Q: What chemical problem does this site on a Micromonosporaceae acyl carrier protein pose for an antibody?

A: It mixes acidic side chains with small nonpolar residues and aromatic rings, spread over helices and loops. A binder has to cover the greasy parts without stranding charges or backbone groups that would otherwise hydrogen-bond to water. Every structure and binding change discussed here is a computational prediction, not an observation.

Q: The target sequence is: MTADAIPPTEDIQQWLTERVAHYLDRAIADIEPDVPLAEYGVDSVYVASVFGEAEERYGVRLEPATAWDHPTVEALSKHLHSLLVLPAAPAEVPVGRAPE

The starting antibody Fv is: VH: EVQLLESGGGLVQPGGSLRLSCAASGFTLSSYAMAWVRQAPGKGLEWVSLLIDSNGYAYYADSVKGRFTISRDNSKNTLFLQMNRLRVEDTAVYFCVRLGIRGSSQYELWGRGTLVTVSS VL: DIQMTQSPSTLSASVGDRVTMTCRASQTISRLLAWYQQKPGKAPKLLIYQASTLQSGIPSRFSGSGSGTEFTLTISSLQPDDVATYYCQQRQLGFTFGLGTKVEIK

The two are predicted to dock like this:
């Protein structure tokens, strides 16, 4: 994975803001990056929906508790970026992988 | 005419399996997050599983993780709950629930439930 | 794990009375709380979401308030049709329901 394939945190933040605004049926400008998502009414269902899109878009795995630990768009964007810059475990784990 | 109808409940022995079905009519099931919620006789409500609409990822309550599988068949517009290694504690009415998309609980819809009894 | 405590477990009141019941979360859930009404043999019906927003089609005598850890459901004038069990539900981290408050007419 090359560095030019990793979006900057700002691009991730813009994308997350757009998705949160979409799920809340609100204008993008209404979503402040440092306001806890729970204050907008983003609940566990909305989180799961946004996380599903993020996993598909960025190729990462997000634990359900991630929104609890990173409760704002800004915090989530930084967290997502950190997952993208970390060395990924090699995808060569075959069908006979250790189960979890 | 928007409806959810559960079926597949019944009497089963501990360790057995059942598959619950939830037929959706009047809307496209894959456009919504879907859930199973259960209620033991005379008891409160307990969420069981969530299937999200965007990529089909599934989430489970700890009490059922590894034993239950939520899934859907879009060609039949039907949600499923495969329940394996059933325990007496799984005895409940199981409700199929359509959850909101686009941030609104106003689209929440519940089925009438199907009874699962796990008893020797 | 977020635990939800409802009180009282049973509430008896007369038609026309103002009825109040409470729900307490073991940790903050902001306003991510829902209230449901359930009648015997029926599925739960969503009354209120986000602590205070009334669901479409629910009579205005129902209202909700609170944030953080303490929440209240109020029926301003109890009607016979309101005899039911009422459940709160947190949505901050997964879903957790309270054990319910049964409302009766005396």
């Amino acid at each position: 994975m090359t560095a030019d394939a990793i979006p900057p945190t700002e691009d991730i933040q813009q994308w997350l803001t757009e998705r949160v605004a979409h799920y809340l049926d609100r204008a993008i400008a209404d979503i402040e990056p440092d306001v806890p998502l729970a204050e907008y009414g983003v609940d566990s269902v909305y989180v799961a929906s946004v996380f599903g899109e993020a996993e598909e878009r960025y190729g990462v795995r997000l634990e359900p508790a991630t929104a609890w630990d990173h409760p704002t768009v800004e915090a989530l964007s930084k967290h997502l970026h950190s997952l993208l810059v970390l060395p990924a475990a090699p995808a060569e784990v075959p069908v006979g992988r250790a189960p979890e | 005419e928007v409806q959810l109808l559960e079926s597949g409940g019944g009497l089963v022995q501990p360790g057995g399996s059942l598959r619950l079905s939830c037929a959706a009519s009047g809307f496209t099931l894959s456009s919504y997050a879907m859930a199973w919620v259960r209620q033991a006789p005379g008891k409160g409500l307990e969420w069981v599983s969530l299937l999200i609409d965007s990529n089909g990822y599934a989430y489970y309550a700890d009490s059922v993780k590894g034993r239950f599988t939520i899934s859907r068949d879009n060609s039949k517009n039907t949600l499923f709950l495969q329940m394996n290694r059933l325990r007496v504690e799984d005895t409940a009415v199981y409700f199929c629930v359509r959850l909101g998309i686009r941030g609104s609980s106003q689209y929440e819809l519940w089925g009438r439930g199907t009874l699962v009894t796990v008893s020797s | 794990d977020i635990q939800m405590t409802q009180s009282p477990s049973t509430l008896s009141a007369s038609v026309g009375d103002r009825v109040t019941m409470t729900c307490r979360a073991s940790q903050t859930i902001s306003r991510l709380l829902a209230w449901y009404q359930q009648k015997p043999g029926k599925a739960p019906k969503l009354l209120i979401y986000q602590a205070s927003t009334l669901q479409s089609g629910i009579p205005s005598r129902f209202s909700g308030s609170g944030s953080g850890t303490e929440f209240t459901l109020t029926i301003s004038s109890l009607q016979p049709d309101d005899v039911a069990t009422y459940y709160c539900q947190q949505r901050q981290l997964g879903f957790t329901f309270g054990l319910g408050t049964k409302v009766e007419i005396k």

How are the residues labelled?

A: HC and LC mark the antibody's heavy and light chains, each numbered sequentially. Residues without a chain label belong to the target. The starting design is the first running best.

Q: How is the thermodynamic favourability of binding affected by LC Leu32 to Val with LC Phe95 to Tyr?

A: It is predicted to go down. LC Leu32 rests against the target's Ala38, Gly41, Val42 and Asp43, and LC Phe95 against Val45. Valine has less reach and tyrosine adds a polar hydroxyl, so either might spoil the fit, but the variant has no reliable pose to inspect.

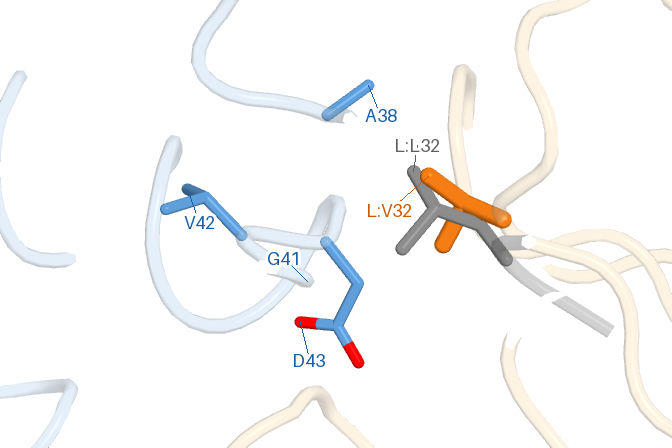
LC Leu32 to Val beside target Ala38, Gly41, Val42 and Asp43, with the old side chain gray, the new one orange and target residues blue. Each close-up shows one of several predicted models, with close polar atoms joined by dashes; only those that persist from model to model count as bonds in the text.

Q: Is binding lost with HC Tyr59 to Arg and LC Gly94 to Leu?

A: No, a large gain is predicted, and this becomes the running best. HC Tyr59 lies against Ala48 and Pro64. Arginine keeps Pro64, forms salt bridges with Glu55 and Glu63, and hydrogen-bonds to the Leu62 backbone. LC Leu94 retains glycine's backbone bond to Ser44 and adds packing on Pro64, while HC Tyr57 settles onto Ala48, Phe51 and Gly52. Charge pairing and nonpolar cover could both contribute.

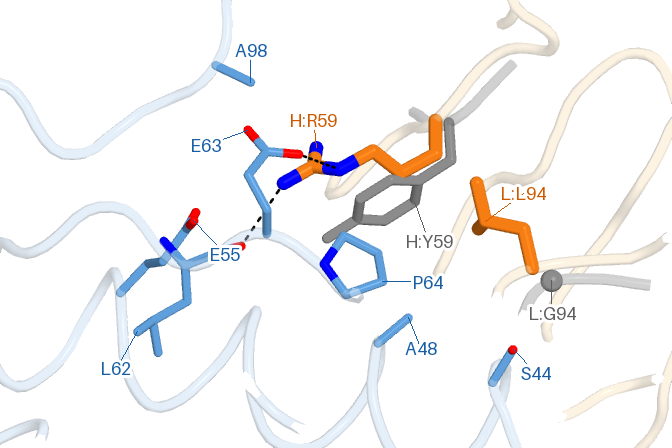
HC Tyr59 to Arg and LC Gly94 to Leu near target Ser44, Glu55, Leu62, Glu63 and Pro64.

Q: What is your verdict on HC Gly56 to Ser with LC Ser30 to Thr: help, hindrance or neither?

A: Neither, really, in the prediction, so the running best stays. HC Gly56 only grazes Arg97, and serine finds no lasting partner. LC Thr30 sits more fully against Ala38 than serine does, but HC Asn55 loses a backbone hydrogen bond to Arg97. These look like minor changes at the rim.

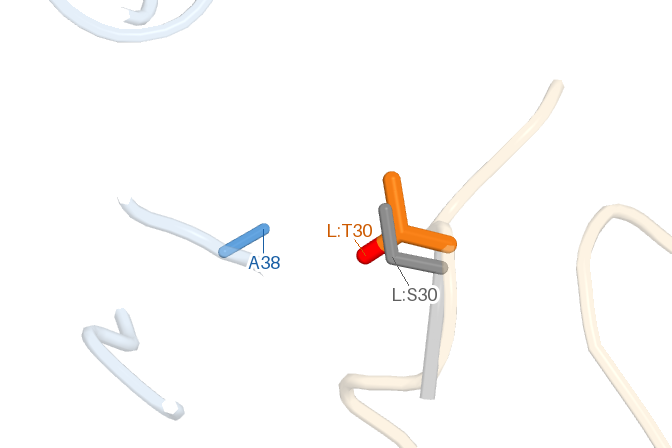
LC Ser30 to Thr next to target Ala38.

Q: Where does the variant with HC Ile101 to Pro, HC Arg102 to His and HC Gly103 to Val land relative to the running best?

A: Above it in predicted binding, so all three are carried forward. In this CDR-H3 stretch, HC Gly103 merely brushes Tyr46, whereas valine nestles among Leu24, Gly41, Val42 and Tyr46 and makes a backbone-to-backbone bond with Tyr23. HC His102 trades arginine's contacts with His22 and Tyr23 for Asp25 packing and a backbone bond to Tyr46. HC Pro101 skims Tyr23 and Tyr46, where isoleucine has no stable contact. HC Gly100 also bonds to Tyr46, though HC Arg59 loses its Glu55 salt bridge. Filling a nonpolar hollow is a plausible reason, but no substitution is isolated here.

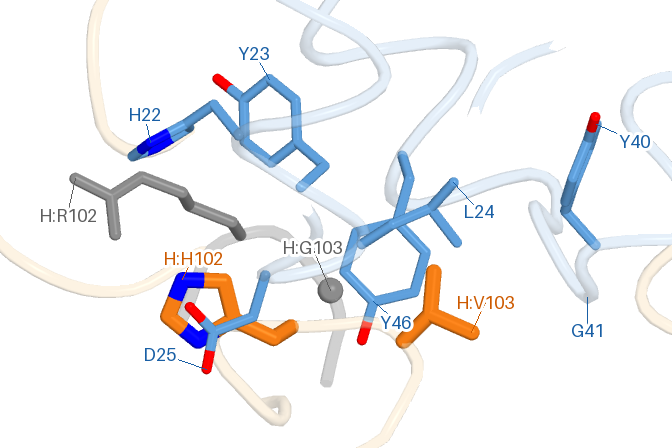
HC Arg102 to His and HC Gly103 to Val near target Tyr23, Leu24, Asp25 and Tyr46, with the old binder laid onto the new pose.

Q: Claim: the variant with HC Leu51 to Glu, HC Ile52 to Ser and LC Arg91 to Phe is a better binder than the running best. Agree or disagree?

A: Disagree; it is predicted to bind far worse. Phenylalanine keeps LC Arg91's backbone bonds to Ser44 and adds Val45 packing, but cannot form its salt bridge with Asp43. HC Ser52 holds Ala48 and lets go of Ser49, while HC position 51 goes from marginal contact to nothing steady. The pose shifts, and HC Val103 leaves Gly41 and Val42. The uncompensated Asp43 charge is one suspect.

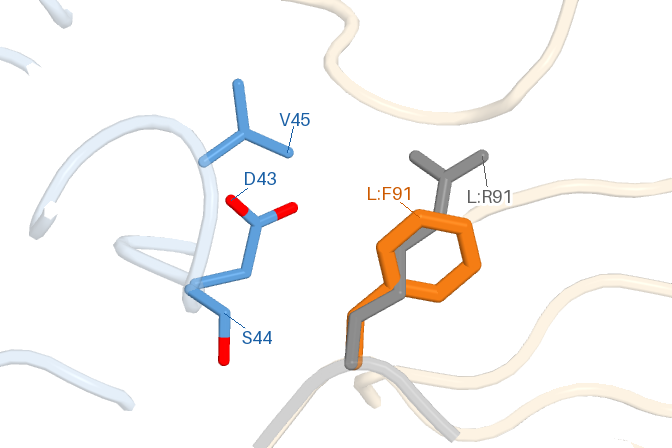
LC Arg91 to Phe beside target Asp43, Ser44 and Val45.

Q: What happens to the favourability of binding with HC Leu51 to Pro, HC Tyr57 to Trp and LC Leu94 to Asn?

A: It drops steeply in the prediction. In the running best, HC Tyr57 lies on Gly52, Glu55 and Gly96, LC Leu94 covers Pro64, and HC Leu51 hardly meets the target. Proline could distort CDR-H2, tryptophan could crowd the helix, and asparagine is a poor partner for a proline ring. Without a trustworthy pose, these remain guesses.

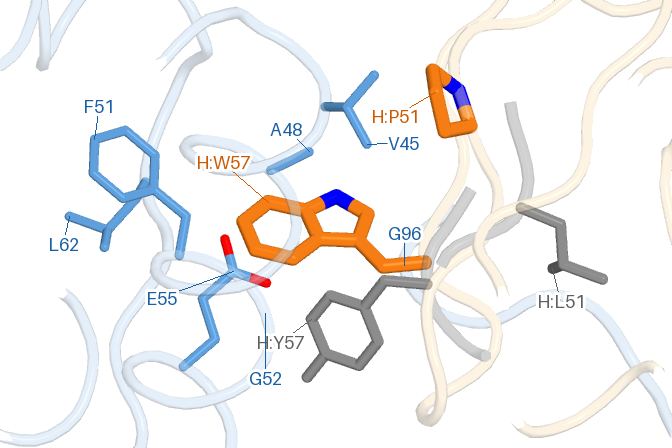
HC Tyr57 to Trp and HC Leu51 to Pro near target Phe51, Gly52 and Glu55, with the variant laid onto the earlier pose.

Q: Is binding lost with HC His102 to Arg and HC Val103 to Asp?

A: Yes, predicted binding declines sharply. Arginine exchanges Asp25 for His22 and Tyr23, keeping the backbone bond to Tyr46. Aspartate gives up all of valine's packing and its Tyr23 bond, making only a backbone bond to Tyr46, and HC Gly100 loses its own bond there. A carboxylate is costly to strip of water, so it probably suits this nonpolar hollow badly.

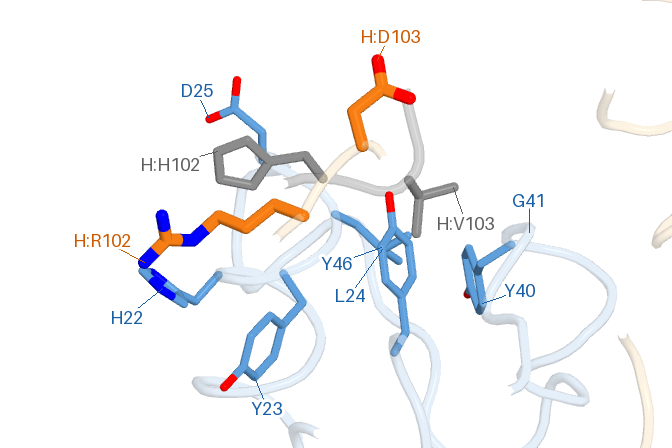
HC His102 to Arg and HC Val103 to Asp near target His22, Tyr23, Leu24 and Tyr46.

Q: Is HC Ile52 to Val a help, a hindrance or neither?

A: A predicted help, and the new running best. Both side chains pack against Ala48 and Ser49, so the contacts do not explain the gain. Being one carbon smaller, valine may simply sit more comfortably against the helix.

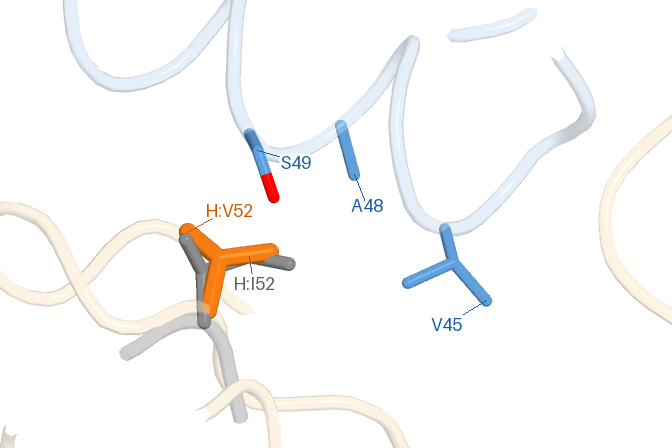
HC Ile52 to Val facing target Val45, Ala48 and Ser49.

Q: Where does HC Asp53 to Trp with LC Arg91 to Phe land against the running best?

A: Far below it, by prediction. Tryptophan removes a like-charge approach to Glu53 and packs on Tyr23, Val45 and Ser49, which sounds attractive. But LC Phe91 again forfeits the Asp43 salt bridge, the pose moves, and HC Val52 and HC Tyr57 both leave Ala48. Either the lost charge pair or the added bulk could be responsible.

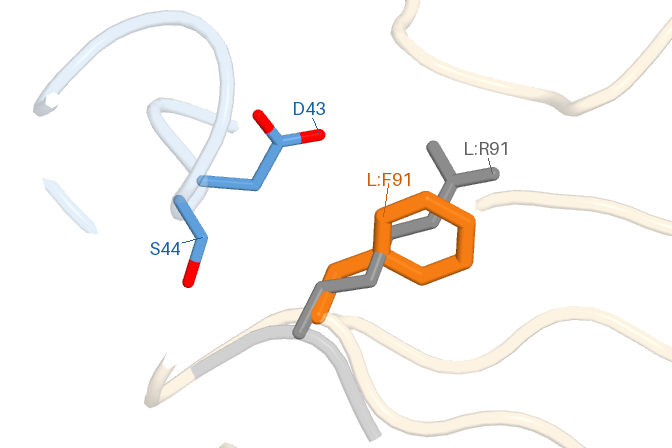
LC Arg91 to Phe beside target Asp43 and Ser44.

Q: Claim: HC Val52 to Pro, HC Gly100 to Ser and LC Gln92 to Leu together improve binding. Agree or disagree?

A: Disagree; the variant is expected to bind worse. Proline keeps Ala48 but loses Ser49, and nearby HC Tyr57 lifts off Ala48, Phe51 and Gly52, suggesting a disturbed CDR-H2. HC Ser100 preserves the backbone bond to Tyr46. LC Leu92 swaps glutamine's Trp68 packing for a backbone bond to Ser44, so the cost may be shared.

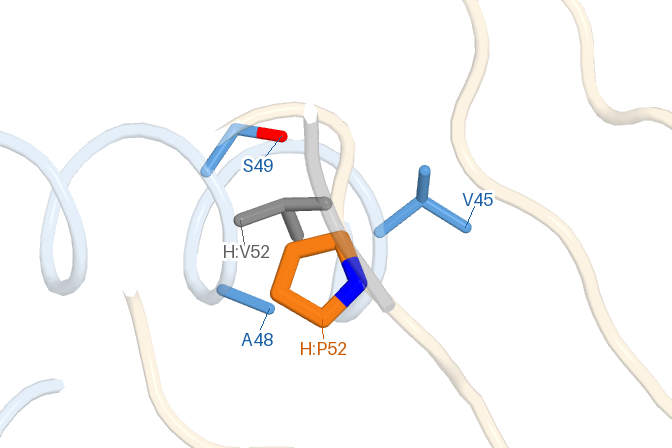
HC Val52 to Pro facing target Val45, Ala48 and Ser49.

Q: How is the favourability of binding affected by HC Pro101 to Gln, HC His102 to Arg and LC Ser30 to Gln?

A: It is essentially unaffected in the prediction, and the running best stands. HC Gln101 skims the target just as proline does. HC Arg102 keeps Tyr23 and Tyr46 while trading Asp25 for His22. LC Gln30 gains packing on Ala38, and HC Gln106 loses a hydrogen bond to Tyr46. Arginine's apparent tolerance here points to aspartate as the main problem in the earlier HC Arg102 and HC Asp103 pairing.

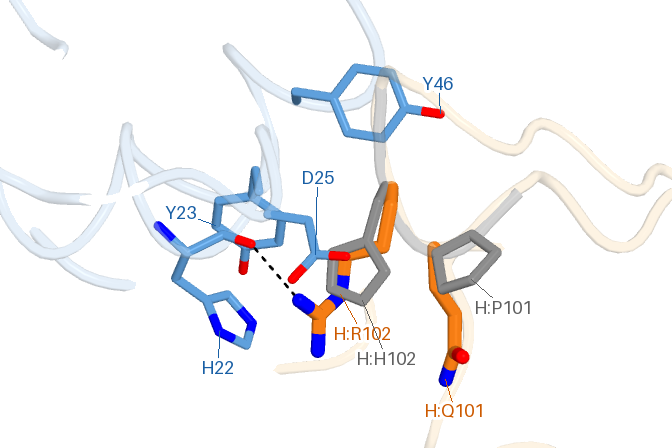
HC His102 to Arg and HC Pro101 to Gln near target His22, Tyr23, Asp25 and Tyr46.

Q: Is binding lost with HC Val103 to Ile and LC Gln92 to Leu?

A: Yes, it is predicted to decline. Isoleucine keeps most of valine's contacts, gaining Tyr23 packing but losing Val42, and the bond from HC Gln106 to Tyr46 disappears. LC Leu92 stays on Trp68 this time and adds a backbone bond to Ser44. The hollow may be too snug for isoleucine, although LC Leu92 now features in two setbacks and could be the cause.

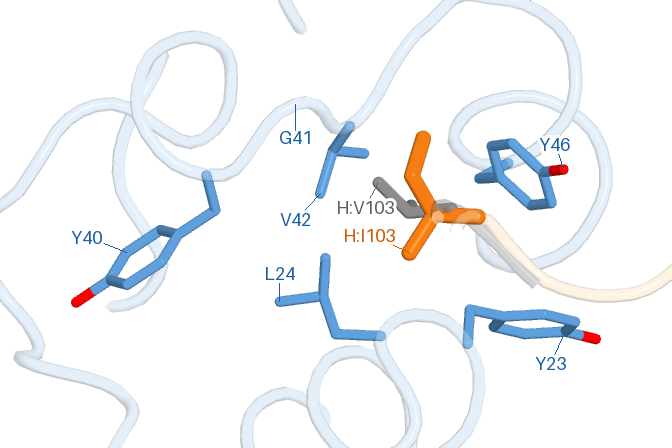
HC Val103 to Ile among target Tyr23, Leu24, Gly41, Val42 and Tyr46.

Q: And your verdict on HC Gly56 to Gln with LC Arg91 to Leu?

A: A large hindrance to predicted binding. HC position 56 has no lasting contact either way. Leucine preserves the Asp43 packing and Ser44 backbone bonds but not the salt bridge, and HC Tyr57 loses Ala48 and Phe51. This strengthens the case that Asp43 needs a positive partner, though glutamine might also alter CDR-H2.

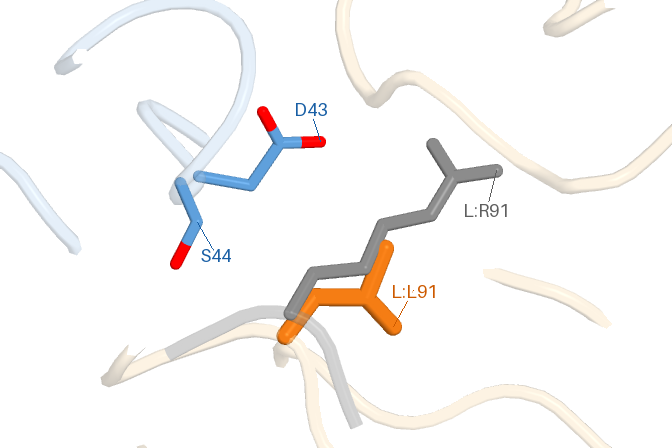
LC Arg91 to Leu beside target Asp43 and Ser44.

Q: Where does the variant with HC Gln106 to Phe, LC Leu32 to Arg and LC Leu93 to Met land?

A: Far below the running best in the prediction. Phenylalanine cannot supply HC Gln106's side-chain hydrogen bonding to Tyr46. Arginine puts a long, charged chain where LC Leu32 fits against Ala38, Gly41, Val42 and Asp43, and methionine replaces a leucine resting on Pro64 and Ala65. No dependable pose emerges, so the blame cannot be divided.

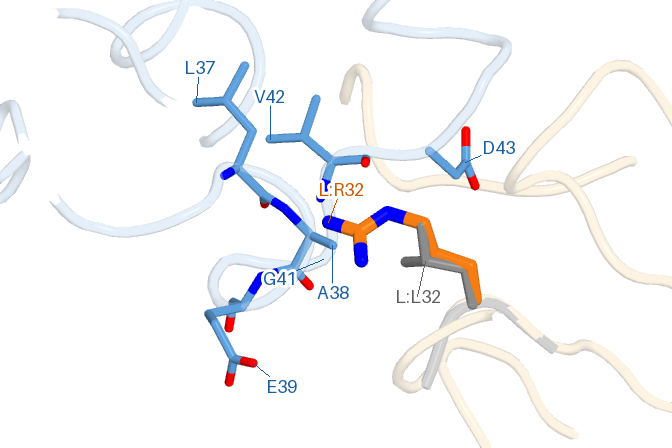
LC Leu32 to Arg near target Ala38, Gly41, Val42 and Asp43, with the variant laid onto the earlier pose.

Q: Claim: HC Val103 to Gly alone makes a better binder than the running best. Agree or disagree?

A: Disagree; its predicted binding is worse. Valine's packing and its backbone bond with Tyr23 vanish, leaving faint contact with Asp43, Val45 and Tyr46. HC Gly100 and HC Gln106 also lose their bonds to Tyr46. This single substitution shows that valine itself contributes, probably by filling the hollow and steadying the loop.

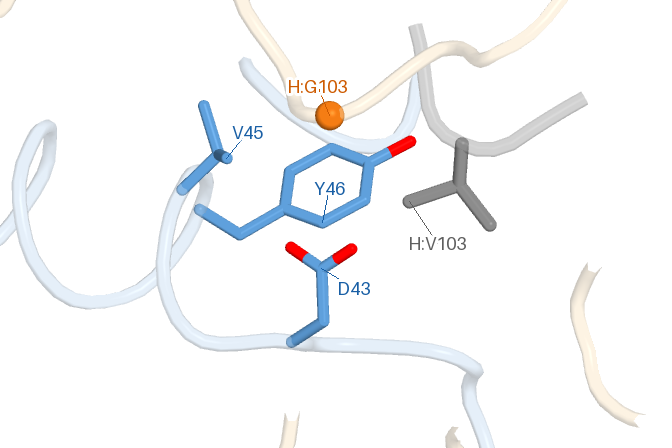
HC Val103 to Gly near target Asp43, Val45 and Tyr46, with the old binder laid onto the new pose.

Q: How does HC Ser104 to Thr affect the favourability of binding?

A: It is predicted to stay about level, so serine remains. Both residues only brush Leu24 and Asp25, and the added methyl seems to find little to cover. LC Gln92 picks up a backbone bond to Ser44 without evident benefit.

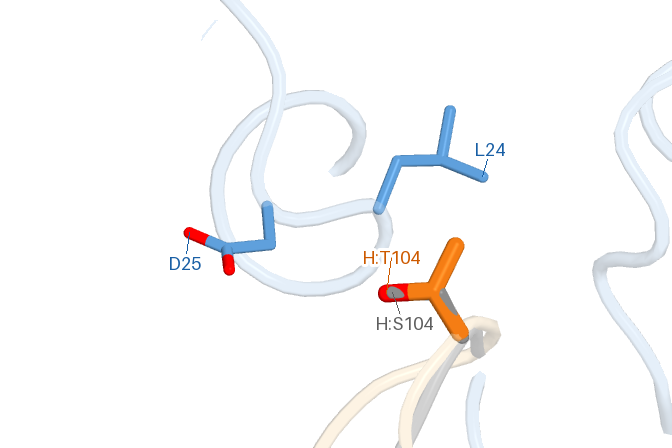
HC Ser104 to Thr near target Leu24 and Asp25.

Q: Is binding lost with HC Arg59 to Tyr, LC Leu32 to Ser and LC Arg91 to Ser?

A: Yes, the predicted decline is large. Tyrosine packs on Ala48 and Pro64 but drops arginine's bond to the Leu62 backbone. LC Ser32 scarcely reaches Val42 and Asp43, abandoning leucine's packing. LC Ser91 keeps the Ser44 bonds but offers Asp43 a neutral hydrogen bond in place of a salt bridge. The pose shifts, and all three losses may matter.

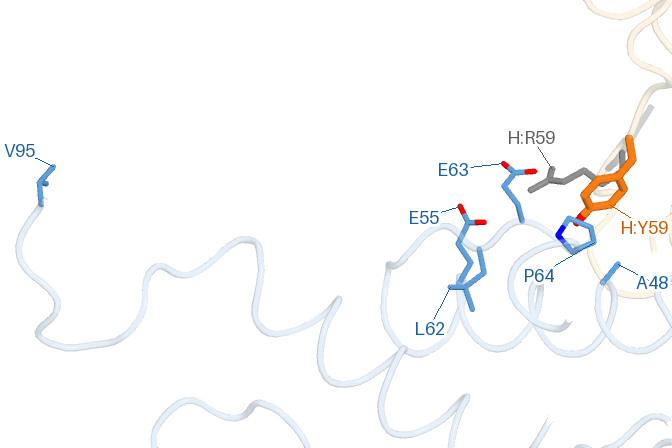
HC Arg59 to Tyr near target Ala48, Glu55, Leu62, Glu63 and Pro64.

Q: Which design is best overall?

A: The one carrying HC Ile52 to Val, HC Tyr59 to Arg, HC Ile101 to Pro, HC Arg102 to His, HC Gly103 to Val and LC Gly94 to Leu. It is predicted to bind far better than the start, with a confidently modelled interface.

Its sequence is: VH: EVQLLESGGGLVQPGGSLRLSCAASGFTLSSYAMAWVRQAPGKGLEWVSLLVDSNGYARYADSVKGRFTISRDNSKNTLFLQMNRLRVEDTAVYFCVRLGPHVSSQYELWGRGTLVTVSS VL: DIQMTQSPSTLSASVGDRVTMTCRASQTISRLLAWYQQKPGKAPKLLIYQASTLQSGIPSRFSGSGSGTEFTLTISSLQPDDVATYYCQQRQLLFTFGLGTKVEIK

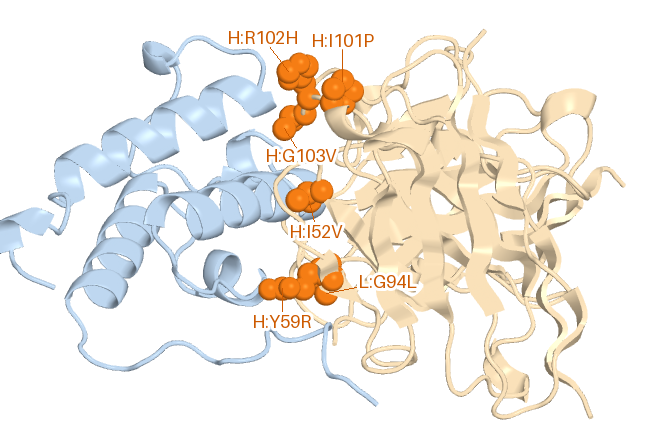
The whole final complex, with the target pale blue, the binder pale orange and side chains that differ from the start as orange spheres.

Q: What does this target want from a binder?

A: The predictions favour a compact nonpolar side chain at HC 103, between Leu24, Gly41, Val42 and Tyr46, with surrounding CDR-H3 residues hydrogen-bonding to Tyr46. They favour valine at HC 52 against Ala48 and Ser49. These two valines have the cleanest evidence.

They also favour arginine at LC 91, pairing with Asp43 while its backbone holds Ser44; every variant replacing it fares far worse, though always alongside other substitutions. HC Arg59 and LC Leu94 are favoured as a pair around Pro64, with arginine bonding to the Leu62 backbone; its early salt bridges are absent from the final model. Leucine at LC 32 and the rings of HC Tyr57 and LC Phe95 supply further packing that seems worth keeping.

LC 30 and HC 101, 102 and 104 appear more forgiving. What the predictions discourage is leaving Asp43 without a positive partner, emptying the hollow at HC 103 or putting an acid in it, and, more tentatively, introducing proline or extra bulk into CDR-H2.